# Designing a minibinder for a bacterial acetyltransferase

The target is bacterial [ribosomal protein bS18]-alanine N-acetyltransferase. The binding site spans several strands, their neighbouring loops and part of a helix. Our binder has 67 residues and meets it with two helices and their connecting loop. All structures and binding outcomes here are computed, not measured.

Target sequence: MTEVIAIRALEADDLDEMMKIEQLAHEFPWSEATLGSCFGRFYRALGLYLGPELQGFCLLQVLFEEATLMNICIAPAAQGQGLGRQLLQAAIELLKETGVERLLLEVRVGNAAAIALYRRLGFIETGSRADYYQAKEGREDALLMELSLHSS

Starting binder: LEWLIMEVPDPAALSPRLQRLYNDYRQFSRLNIRIMENKPGLRNFGITRIERARRLAQRRVAAEAAQ

Co-folded model of the target and the binder:
């Protein structure tokens, strides 16, 4: 793929394109209403583009000195190229520029690939929550992770 | 679910800084209630965010009082 990668802010007008990716990328996708509720003063949304096409996004919720990575996905056709890492790194840099001190997330304990990515970026485990996520049979635990943004 | 949000002082009686702080805390907490109402799988996330928001707000109020 020789197209230029661009990462830039998303707005509510981007919702339809984001929903297409959400529905393709997640086993249990958010509803349009849920995704659409994540715009406004407490939210930051970044999109990853290959040329003119949106191929991934992430959503951050920010209050005071803390942020949470609420959602991140890359369209399946664009996966396997390190784009998720690039998008998350851009989100981290955005948060540092605005004075946020910590980035938190929750991840399924069975999502080894995501956990490995988060560890490579410097996230550490801070706890767990039993029966946090919906699963085909019952529920799945969440691993809680945190990245300090104080140090450069 | 509104009961998850701590009671705050009368906004008109607060300094502008404290008024903004409590206003932000309440709006943030209400957004998380909406998330819980719209997607049951996010209920634990919403509760956790409201609990953290409460602690963050309380810490900032204490810091403002200590000056």

Each design mutates the best binder so far, the working design, and is compared with it.

## The first helix and connecting loop

What does F28L do to a first-helix phenylalanine resting against target F42, Q61 and L63?

Result: Predicted affinity decreases sharply, and the binder can no longer be placed reliably. Leucine probably cannot fill the space the broad aromatic ring occupies.

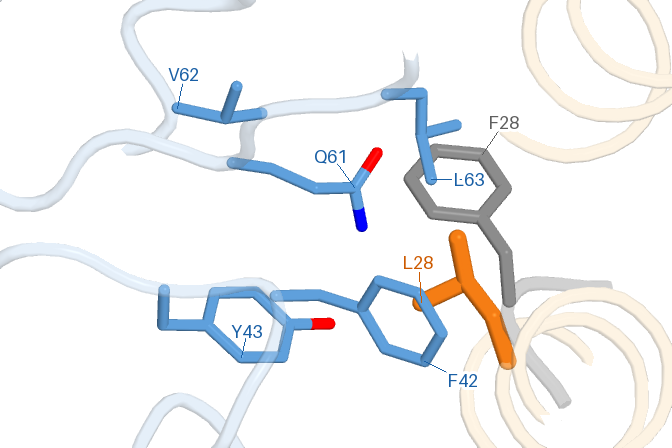
F28L beside target F42, Q61 and L63, with the old side chain gray, the new one orange and target residues blue. Only one of the repeated predictions is pictured each time, with dashes for its possible hydrogen bonds; the discussion ignores those that don't recur across predictions.

Binder K39, in the loop, lies against target W30. What if K39D reverses its charge?

Result: The mutation is predicted to be highly advantageous and joins the working design. D39 hydrogen-bonds to the backbone of target S31, plausibly anchoring the loop. Binder I35 also reaches target T34, although binder F45 loses contacts with target E106 and Y132.

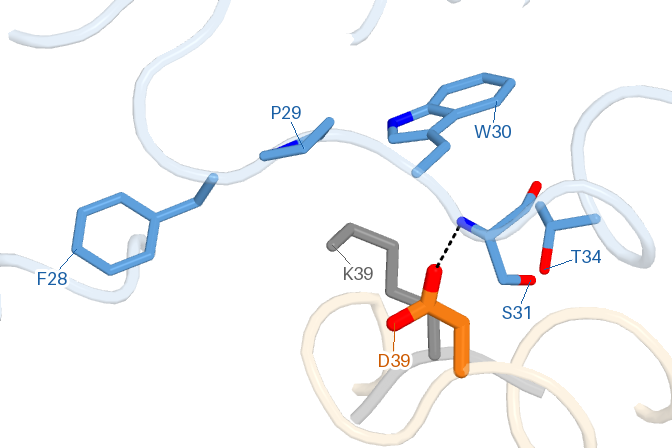
K39D near target W30, S31 and T34.

Binder D24 forms a salt bridge with target R41 and touches target F42 and F64. How does D24Q fare?

Result: Predicted affinity decreases greatly. Of those partners, glutamine keeps only F42, and binder R49 loses target T68. The missing negative charge opposite R41 is the likely cause.

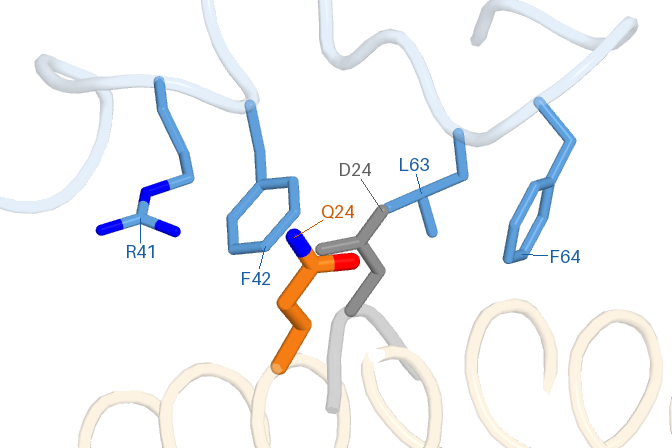
D24Q with target R41, F42 and F64.

## Across both helices and the loop

On the second helix, binder F45 touches target M70, while binder L56 meets target F64 and E66. What happens with F45R and L56H together?

Result: The pair is predicted to be damaging. R45 shifts to target Y132, H56 adds a hydrogen bond to target E65, and binder R49 loses its hydrogen bond to target T68. Either mutation, or both, could be responsible.

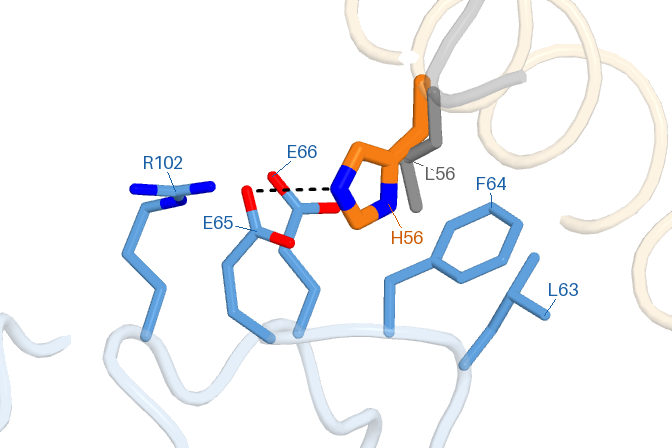
L56H beside target F64, E65 and E66.

Binder L42 leans on target W30 from the loop. What does L42H change?

Result: Predicted affinity holds steady, so the working design keeps leucine. Histidine maintains the W30 contact and hydrogen-bonds to the backbone of the target's F28, with no evident net benefit.

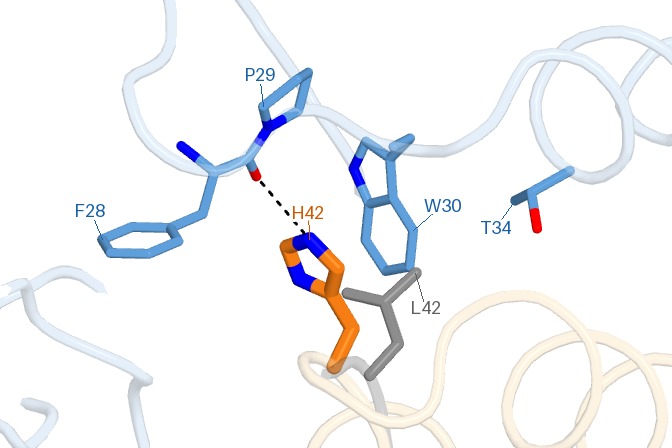
L42H near target F28, P29 and W30.

On the first helix, binder N32 hydrogen-bonds to target Q61. What about N32L?

Result: Predicted affinity decreases. Leucine only grazes Q61, and its side chain cannot form hydrogen bonds, which probably leaves that target amide less well satisfied.

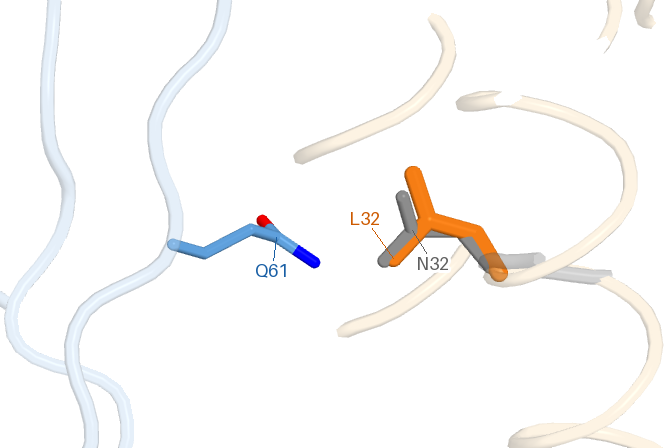
N32L opposite target Q61.

What if L42V puts valine where the binder's leucine meets target W30?

Result: This is predicted to be severely damaging, although valine still touches W30. The contacts do not explain the loss. Leucine and histidine both extend further, so valine's short, beta-branched shape may fit the loop poorly.

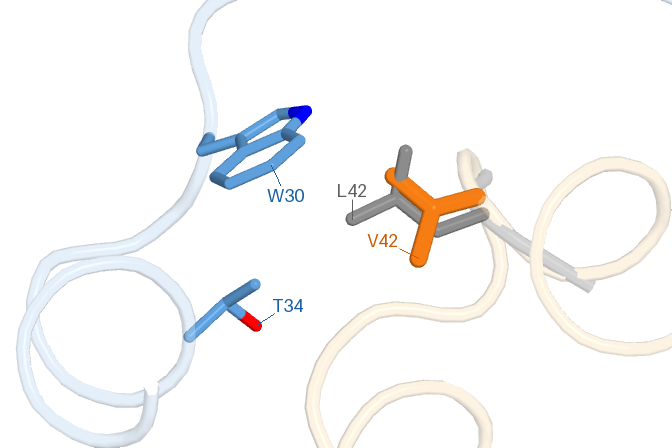
L42V with target W30 and T34.

## Along the second helix

Binder R49 hydrogen-bonds to target T68 and forms a salt bridge with target E106. How does R49Q compare?

Result: Predicted affinity increases, and the working design takes on R49Q. Glutamine hydrogen-bonds to both target Q61 and T68, while binder R52 switches its salt bridge from target E66 to E106. An amide, able to donate and accept hydrogen bonds, seems well suited to these neutral polar strand residues.

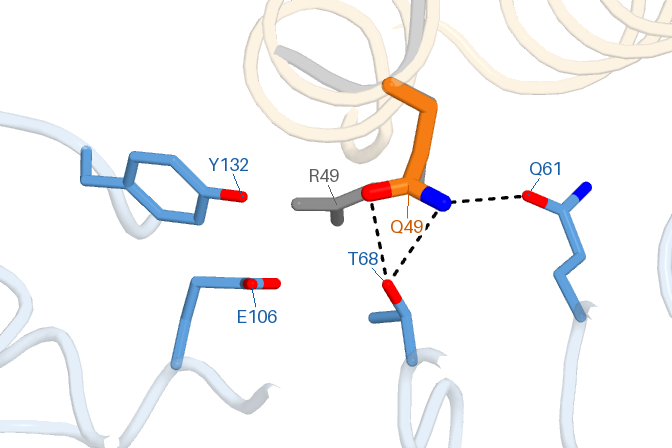
R49Q among target Q61, T68 and E106.

Binder R59 pairs with target E65 but also sits near the positive target R102. What follows from R59P?

Result: Predicted affinity decreases steeply, and no dependable binding arrangement emerges. Proline lacks the backbone hydrogen a helix needs, so it probably distorts the helix as well as removing the salt bridge.

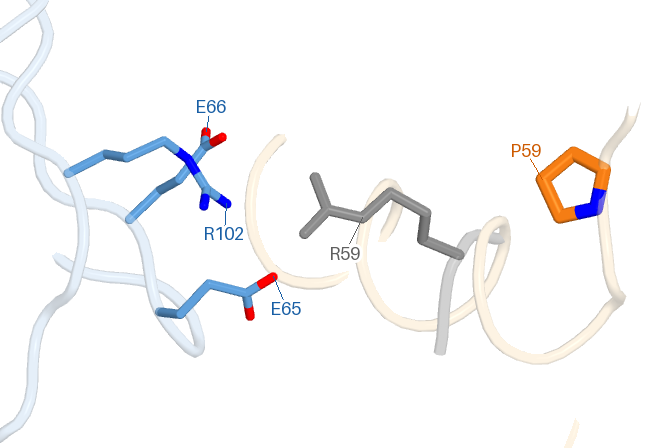
R59P overlaid on the earlier design's pose, near target E65, E66 and R102.

At the start of this helix, binder N44 touches target Y132 and hydrogen-bonds to its backbone. What does N44P do?

Result: It is predicted to be tolerated, but is not carried forward. Proline loses the hydrogen bond yet stays against Y132. Helices generally accommodate proline in their first turn, which may explain the contrast with position 59.

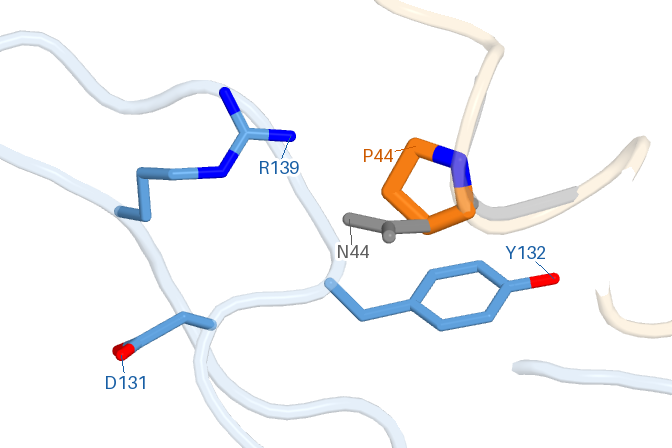
N44P beside target D131, Y132 and R139.

## Around the target's aromatic loops

Binder Q27 rests on target F42, and binder A57 just brushes target F64. What comes of combining Q27E and A57F?

Result: The combination is predicted to be advantageous, and both enter the working design. E27 keeps F42 and adds a salt bridge to target R41, F57 still hardly reaches F64, and binder L56 gains target L63. This design alone cannot separate the two mutations.

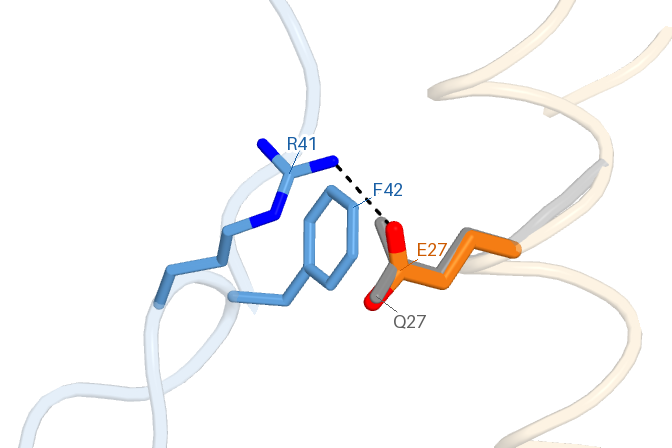
Q27E with target R41 and F42.

What if D24E lengthens the binder acid that pairs with target R41 and touches target F42 and F64?

Result: Predicted affinity is essentially unchanged, and D24 stays. Glutamate loses F42 but retains F64 and the salt bridge. Set beside D24Q, this suggests that charge matters more than length here.

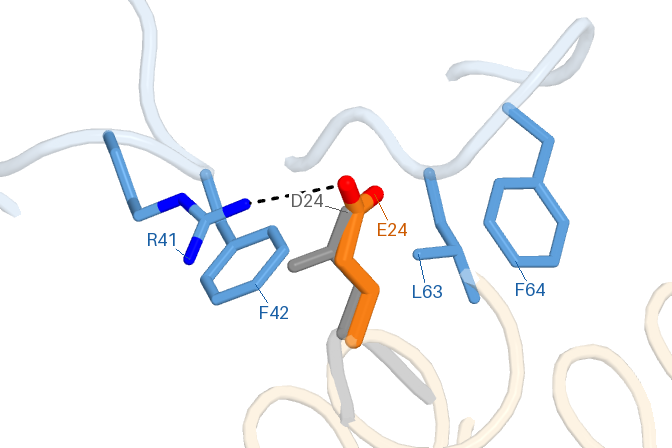
D24E near target R41, F42 and F64.

Binder L31 also lies against target F42. How does L31H fare?

Result: Histidine is predicted to be tolerated, though it is not adopted. It keeps F42 and hydrogen-bonds to target Y43, a gain perhaps offset by the cost of taking a polar ring out of water.

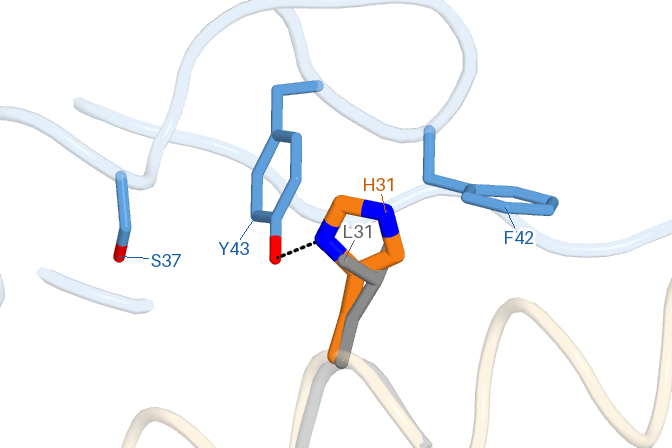
L31H beside target S37, F42 and Y43.

Binder L42 contacts target W30, while binder A53 scarcely reaches target L63. What do L42H and A53V do together?

Result: Predicted affinity stays about level, and neither is kept. H42 again bonds to the backbone of target F28, and V53 settles against L63. However, binder Q49 loses its hydrogen bonds to target Q61 and T68, so gains and losses may cancel.

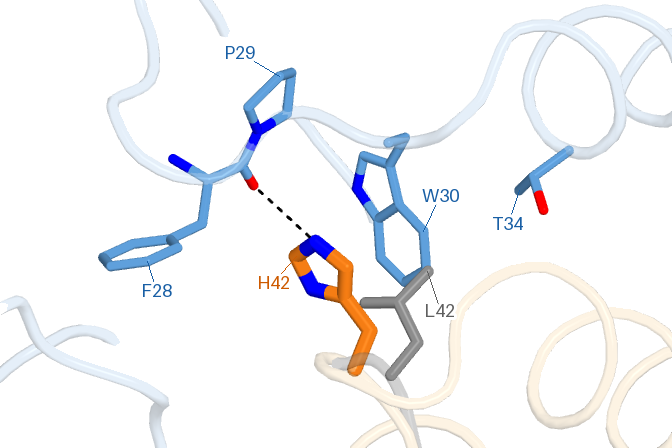
L42H with target F28, W30 and T34.

## Facing the target's strands

Binder F45 now sits against target Q61 and M70. What happens when F45D swaps the ring for an acid?

Result: The swap is predicted to be tolerated, and the working design retains F45. Aspartate gives up both contacts and lies near the similarly charged target E106. New hydrogen bonds from binder T48 and the N44 backbone to target Y132 may compensate.

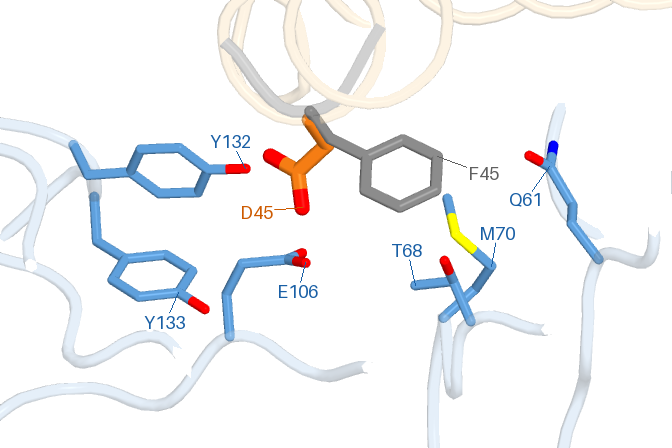
F45D among target Q61, M70, E106 and Y132.

Binder R52 runs along target L104 and forms a salt bridge with target E106. What does R52L do?

Result: Predicted affinity decreases. Leucine preserves the L104 contact but cannot pair with E106, and the salt bridge between binder E51 and target R129 also disappears. Hydrophobic contact alone seems insufficient here.

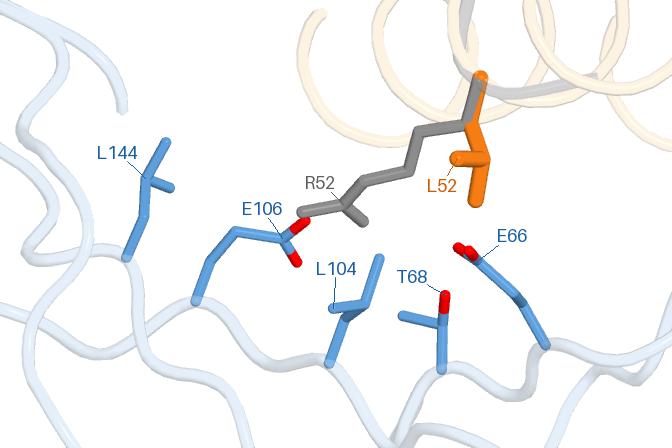
R52L near target E66, L104 and E106.

## Back on the first helix

Binder E27 pairs with target R41 and touches target F42. What if E27Q restores glutamine while F57 remains?

Result: There is little change in predicted affinity, and E27 stays. Glutamine holds F42 without the salt bridge. This points to A57F as the likelier source of the earlier gain, though its marginal contact does not explain why.

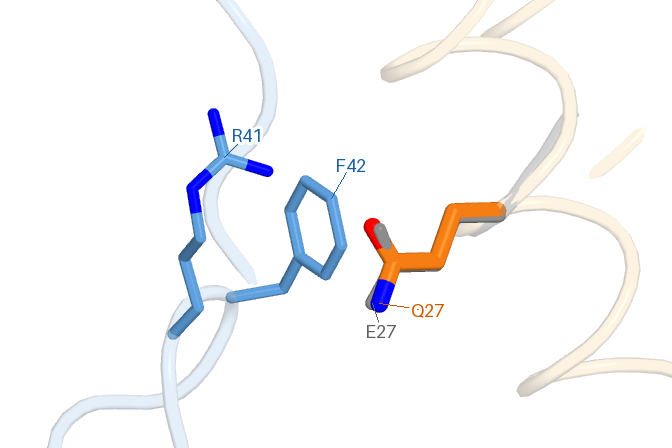
E27Q beside target R41 and F42.

And what if E27L places a hydrophobic side chain beside the same target R41 and F42?

Result: Leucine is also predicted to be tolerated, leaving the working design as it is. Like glutamate and glutamine, it rests on F42, so charge appears optional at this position.

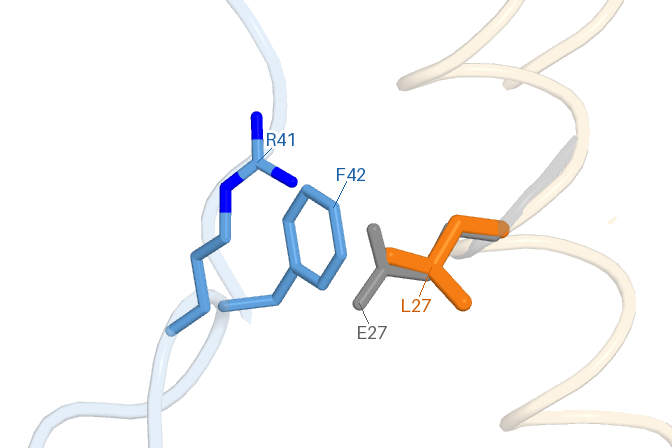
E27L beside target R41 and F42.

## The whole interface

The best design overall carries Q27E, K39D, R49Q and A57F. Its predicted affinity is far above the starting binder's, and its interface is modelled with confidence.

Final binder: LEWLIMEVPDPAALSPRLQRLYNDYREFSRLNIRIMENDPGLRNFGITQIERARRLFQRRVAAEAAQ

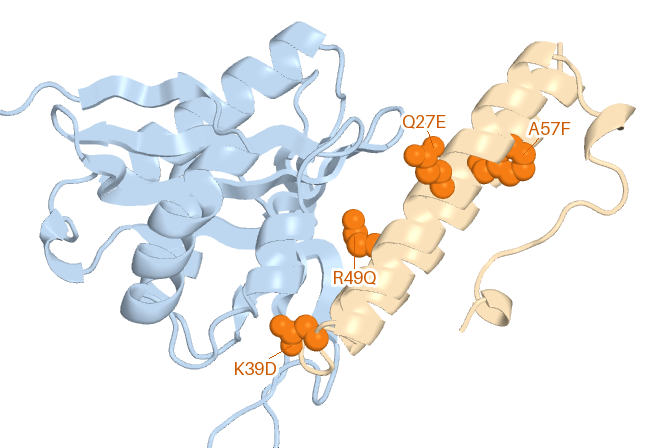
The final complex, with the target pale blue, the binder pale orange and side chains that differ from the start as orange spheres.

On the binder's first helix, the predictions favor an aromatic ring at 28 against target F42, Q61 and L63, an acid at 24 for target R41, and a hydrogen-bonding amide at 32 for target Q61. In the loop, they favor aspartate at 39 for the backbone of target S31, and leucine or histidine at 42 against target W30.

On the second helix, they favor glutamine at 49 for target Q61 and T68, arginine at 52 for target L104 and E106, and possibly phenylalanine at 57. Binder positions 27, 31 and 44 look more forgiving, and 45 accepts aspartate.

The predictions argue against leucine at 28, 32 or 52, a neutral amide at 24, valine at 42, proline at 59, and F45R combined with L56H.